# Fitting a helical minibinder to a Bacteroides DUF4248 protein

A site that mixes aromatic rings, aliphatic side chains, a lysine and exposed backbone poses a chemical problem: a binder must cover the greasy surface while leaving polar groups with partners. Here that site belongs to a DUF4248 domain-containing protein from Bacteroides.

Target sequence: MSAINEERTFRIQSYGKSELAALYMPYVARKSAAETLRKWIAKIPGLTEALEQAGLLPTDRRYTPLQVKLIVDALGEP

Starting 75-residue minibinder: SSREERLAAFVAFLEETGEREAIKEAYRRYREEGGEELEKEFFKILDNAFDEALSFGLTLSEFSEVIKEILAEVQ

In silico complex, binder last:
Amino acid sequence: MSAINEERTFRIQSYGKSELAALYMPYVARKSAAETLRKWIAKIPGLTEALEQAGLLPTDRRYTPLQVKLIVDALGEP
Amino acid sequence: SSREERLAAFVAFLEETGEREAIKEAYRRYREEGGEELEKEFFKILDNAFDEALSFGLTLSEFSEVIKEILAEVQ
């Protein structure tokens, strides 16, 4: 993988919750984006439940690759 | 309706309702002044707009592209 292309190429991998949120919402602070993404995930039918089944806890700082795939499949790639 | 049609309908809806200008003004104030209160107001407007985007069948990715274009207009 070329380091030059990494920030422009989205990959299914683990991300920090704030990190992934910032990819969707680059126009605001990362912490605010993380809080907003969590609320917006909750608006998508079945997604919160699927994430919980995949092991997501409210206190986790990161999403696992499986959790990221679930999010992206529902919300589109950032 | 197609993806392009849903996007166009949402963009037209934001224009017709005045939300496009409201989004721009809330962003301008937040960017220029900062602070928890203005940030909260901006995100409340975005949250409402996202609810509307969902009703048009848009994904978050599609919604965010529209928002980025709108915000790029702010001087």

Binder helix 3 lies across target V28, S32, W40 and K43, while helix 4 reaches target Y24, Y27, W40 and L75. All structures and outcomes here are computed rather than measured, so every binding effect is a prediction. Mutations are made in the current lead, initially the starting design, and residues belong to the binder unless marked as the target's.

## Design 1: I45Q and S64M

For the I45Q/S64M variant, we'd expect binding to be far weaker than the current lead's. M64 gives up serine's hydrogen bond to the target Y24 backbone and rests against target M25 and Y27. Position 45 has no lasting target contact, but glutamine there might disturb the binder's own packing.

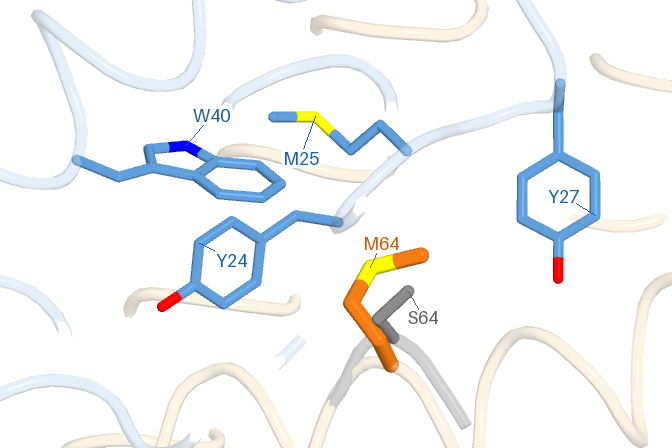
S64M near target Y24, M25, Y27 and W40, with the old side chain gray, the new one orange and target residues blue. Dashes in these pictures mark polar contacts in a single prediction; a bond that most other predictions lack is treated as absent in the text.

## Design 2: E39M and L54F

With E39M and L54F, predicted affinity drops sharply. In the lead, E39 hydrogen-bonds to target S32 and L54 lies against target K43 and I44. The variant cannot be placed reliably on the target, so lost polarity and excess bulk are only possible causes.

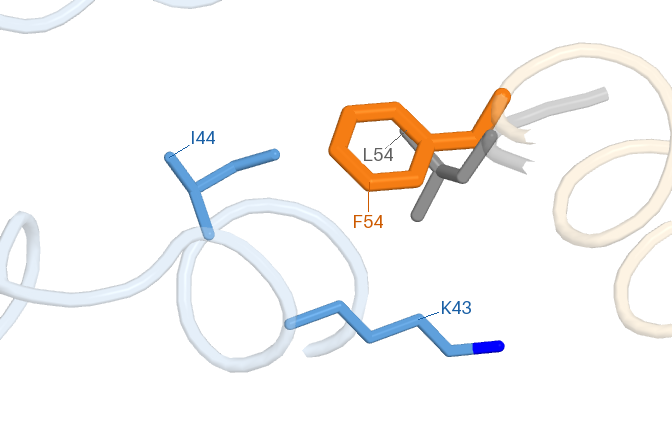
L54F beside target K43 and I44.

## Design 3: Y30F and T59N

Y30F with T59N brings a predicted improvement in binding. N59 meets target L75 as threonine does, and F30 grazes target V28 where tyrosine grazes both V28 and A29. These contacts do not explain the gain. Both mutations carry forward into the current lead.

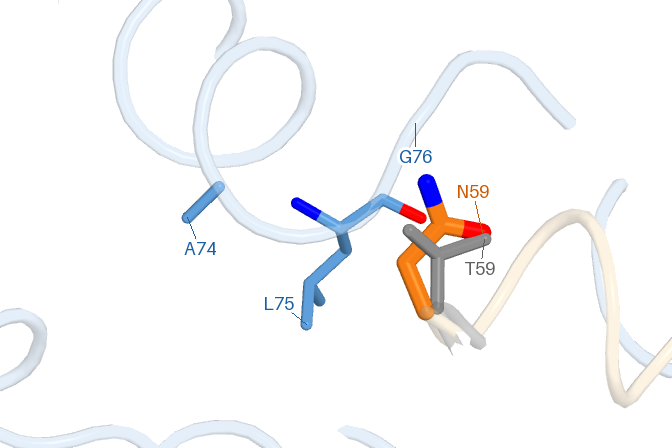
T59N beside target A74, L75 and G76.

## Design 4: E39L and F63L

For E39L with F63L, we'd expect much weaker binding than the current lead's. L39 cannot keep the hydrogen bond to target S32, and L63 loses phenylalanine's contact with target W40. L54 also leaves target K43. Polar and hydrophobic losses may both contribute.

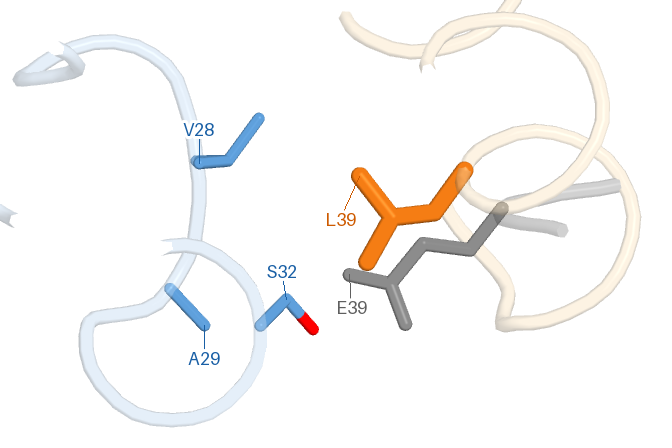
E39L near target V28, A29 and S32.

## Design 5: D51Q and F63M

With D51Q and F63M, modeled affinity falls steeply. Neutral Q51 touches target K43 but forfeits the salt bridge, while M63 still reaches target W40. L54 loses target K43 and I44, and a new salt bridge from D47 to target K39 apparently fails to compensate.

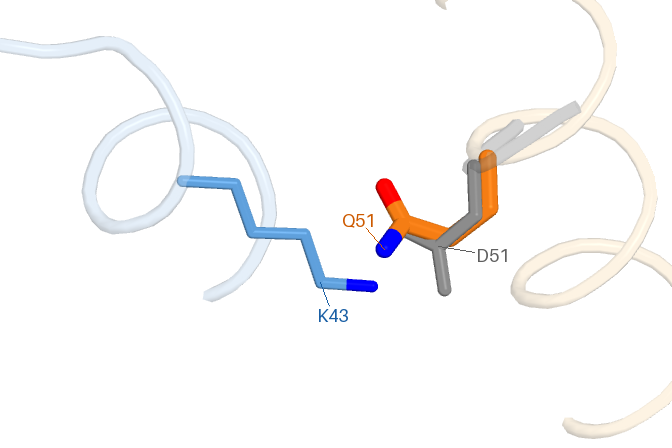
D51Q beside target K43.

## Design 6: F50Q and S64Y

F50Q with S64Y brings a large predicted impairment. The lead's F50 covers target W40 and K43, and its S64 bonds to the target Y24 backbone. No dependable bound arrangement emerges, perhaps because glutamine removes hydrophobic cover or tyrosine crowds a small space.

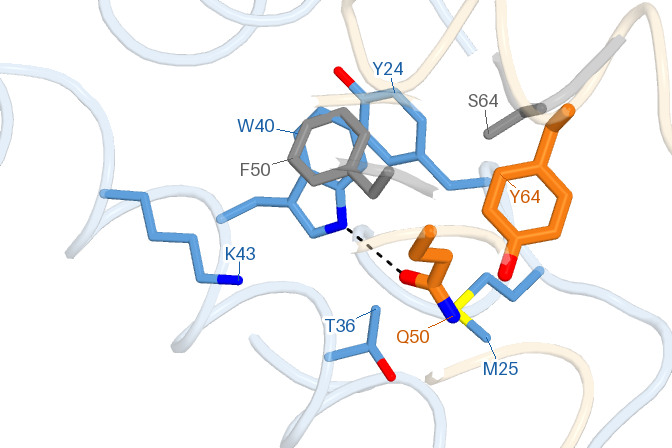
F50Q and S64Y with target Y24, M25, T36, W40 and K43.

## Design 7: D47Y and S64T

For the D47Y/S64T variant, expected binding is far below the current lead's. Tyrosine removes a carboxylate that hydrogen-bonds to target W40 and pairs with target K43, while threonine adds a branch near the target Y24 backbone. The modeled placement is too uncertain to reveal new contacts.

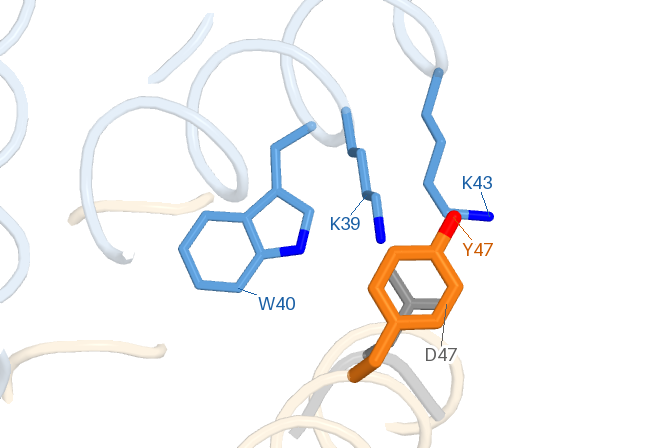
D47Y near target K39, W40 and K43.

## Design 8: S2T and F43I

With S2T and F43I, affinity is predicted to increase. F43 spans target V28, S32 and T36, whereas I43 keeps only V28. However, F30 and E39 now press against target V28, and E39 gains a hydrogen bond to the target A29 backbone. The smaller side chain may let its neighbors settle closer, although T2, which has no stable target contact, could also contribute. Both mutations join the current lead.

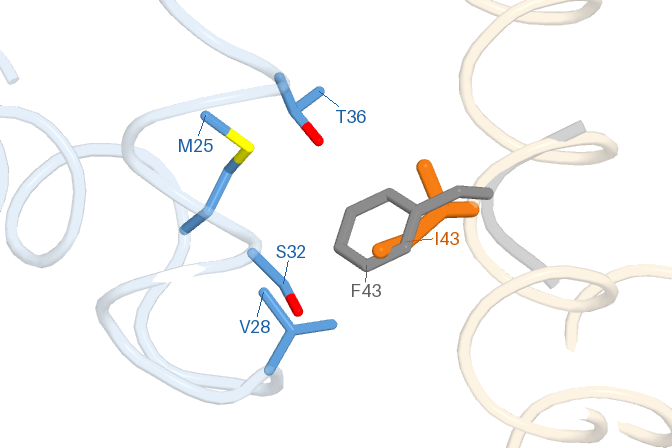
F43I among target M25, V28, S32 and T36.

## Design 9: S61A and S64A

S61A with S64A is a predicted wash, and the lead is unchanged. The serines' hydrogen bonds to the backbone of target E77 and Y24 disappear, as do K68's contacts with target L23 and P26. A61 keeps its main-chain bond to target L75, and both hydroxyls appear dispensable.

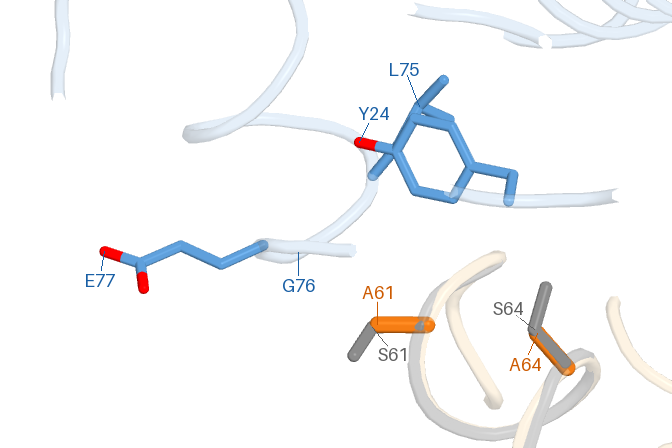
S61A and S64A with target Y24, L75, G76 and E77.

## Design 10: E39W and F50N

For E39W with F50N, we'd expect far weaker binding than the current lead's. W39 retains target V28 but loses the hydrogen bonds to target A29 and S32. N50 hydrogen-bonds to target W40 yet leaves target K43. F30 and F42 also lose target V28, suggesting wider disruption.

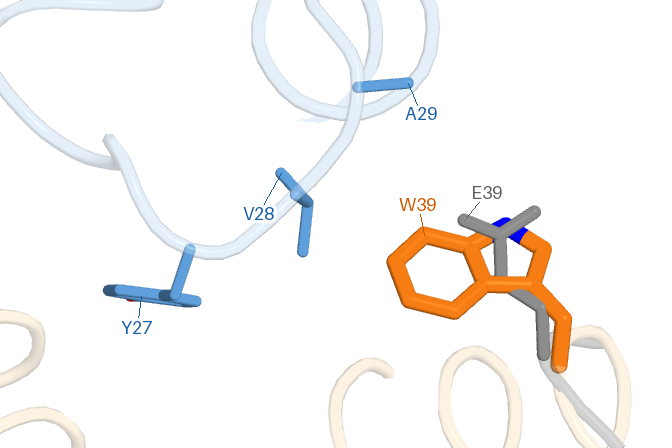
E39W near target Y27, V28 and A29, with the old binder laid onto the new pose.

## Design 11: L54D and S61F

With L54D and S61F, computed affinity decreases greatly. Short, charged D54 abandons leucine's packing against target K43 and I44. F61 keeps the main-chain bond to target L75 but trades a hydrogen bond to target E77 for packing. L46 also loses target W40, so reduced hydrophobic cover is a plausible cause.

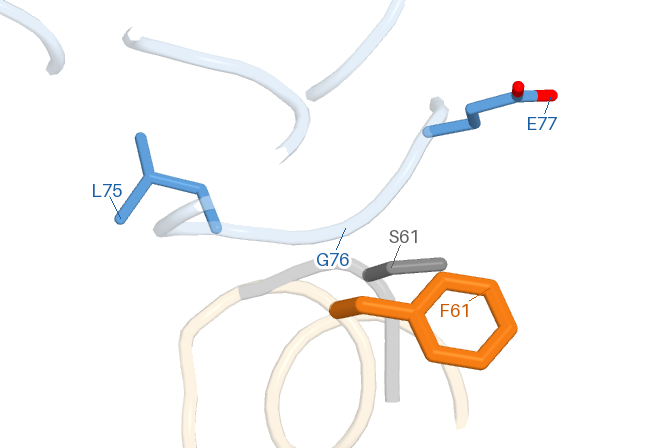
S61F beside target L75, G76 and E77.

## Design 12: F42L and I67L

F42L with I67L makes little predicted difference, and neither is kept. L42 only brushes target V28, where phenylalanine covers target Y27 and V28, while L67 preserves contact with target Y27. The hydrogen bonds from S64 and K68 to the target backbone also lapse without evident net cost.

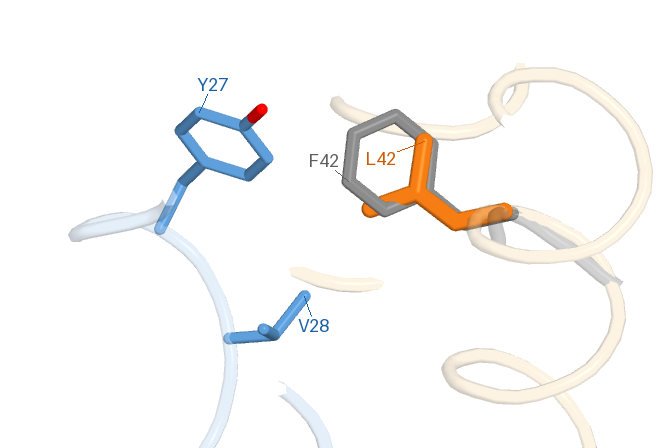
F42L beside target Y27 and V28.

## Design 13: L46F and L60I

For the L46F/L60I variant, we'd expect binding to be much weaker than the current lead's. Both positions keep their partners, with F46 adding target M25 and I60 adding target G76. Yet F50 loses target K43, and L54 loses target K43 and I44. Altered bulk or branching may lever that end of helix 3 away.

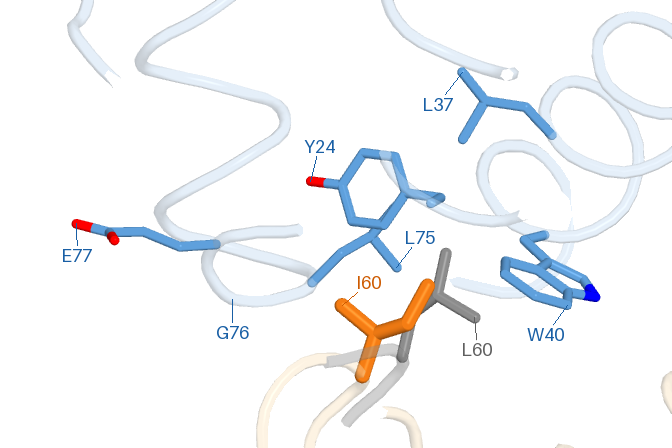
L60I among target Y24, L37, W40, L75 and G76.

## Design 14: L46I and L54M

With L46I and L54M, predicted affinity stays about the same, so the lead stands. I46 retains target W40 but loses target Y27, and M54 retains target K43 but loses target I44. F50 also leaves target K43. The remaining hydrophobic cover may suffice.

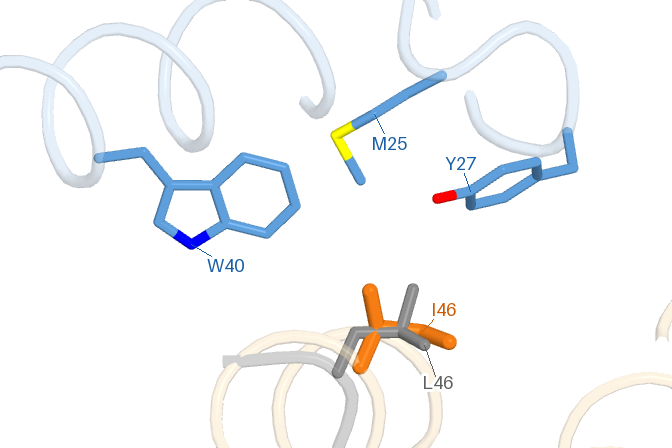
L46I near target M25, Y27 and W40.

## Design 15: L60M and S61N

L60M with S61N gives a severe predicted impairment. Both positions keep their contacts, while M60 adds target L37 and N61 adds packing against target E77. Only F30's contact with target V28 disappears, which hardly explains so large a change.

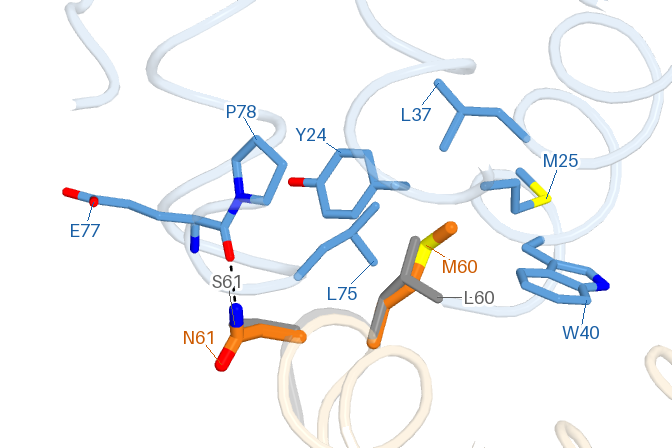
L60M and S61N with target Y24, L37, W40, L75 and E77.

## Design 16: E39Q and L60F

For E39Q with L60F, expected binding is far weaker than the current lead's. Both replacements retain their predecessors' partners. S64 and K68 lose hydrogen bonds to the target backbone, but design 12 tolerates that. Lost charge at 39 or added bulk at 60 may matter, though the contacts cannot decide.

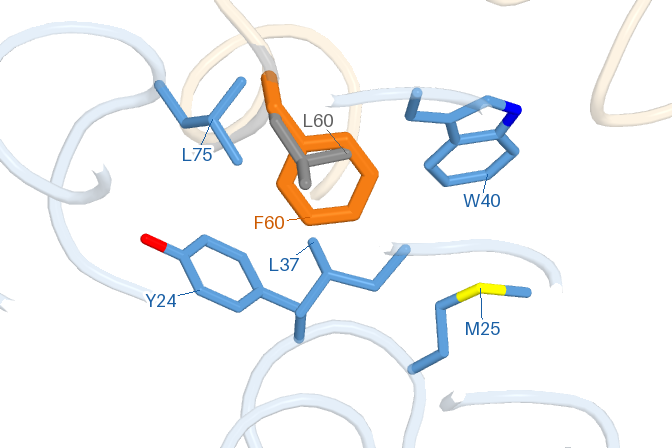
L60F among target Y24, M25, L37, W40 and L75.

## Design 17: L60Q and I67L

With L60Q and I67L, affinity is predicted to fall sharply. Q60 keeps leucine's partners, placing a polar amide among target Y24, W40 and L75. L67 only skims target Y27, F30 loses target V28, and L46 loses target W40. Since design 12 tolerates I67L, the cost of burying glutamine is the likelier cause, though it is not isolated.

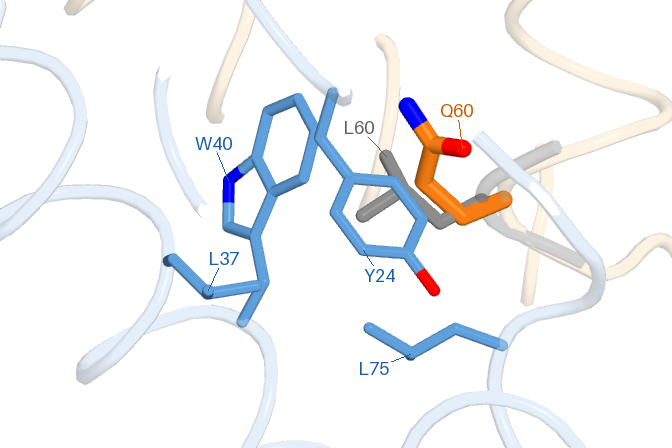
L60Q among target Y24, L37, W40 and L75.

## S2T, Y30F, F43I and T59N together

Design 8 is the best overall, with a confidently modeled interface and far better predicted binding than the start.

Final sequence: STREERLAAFVAFLEETGEREAIKEAYRRFREEGGEELEKEFIKILDNAFDEALSFGLNLSEFSEVIKEILAEVQ

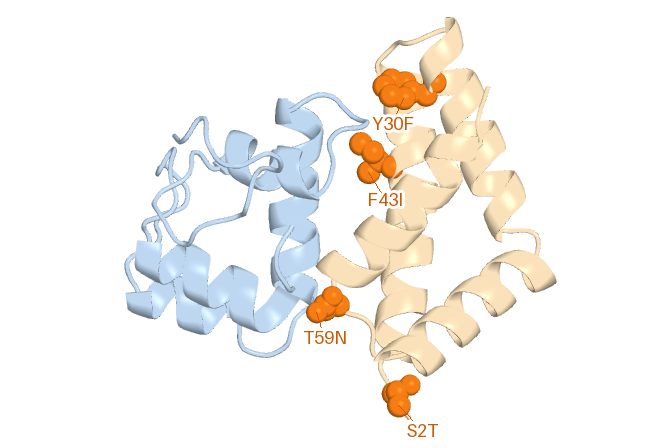
The final complex, with the target pale blue, the binder pale orange and side chains that differ from the start as orange spheres.

## What this target wants from a binder

The predictions favor hydrophobic cover around target W40 from L46, F50, L60 and F63, extended by L54 to target K43 and I44. Around target V28, they favor isoleucine at 43 alongside F30. Acidic residues border this surface, with E39 bonding to target A29 and S32, D47 to target W40, and both D47 and D51 pairing with target K43.

The main chain at 60 and 61 bonds to that of target L75. Leucine is the safest side chain at 60, as glutamate is at 39, because every design replacing either fares far worse. There is more latitude for alanine at 61 and 64, leucine at 42 and 67, and isoleucine at 46 with methionine at 54.

Because the mutations come in pairs, these individual preferences remain inferences. Taken together, the predictions argue against removing the acidic partners, putting polar groups at 50, 54 or 60, or enlarging side chains merely to add contacts.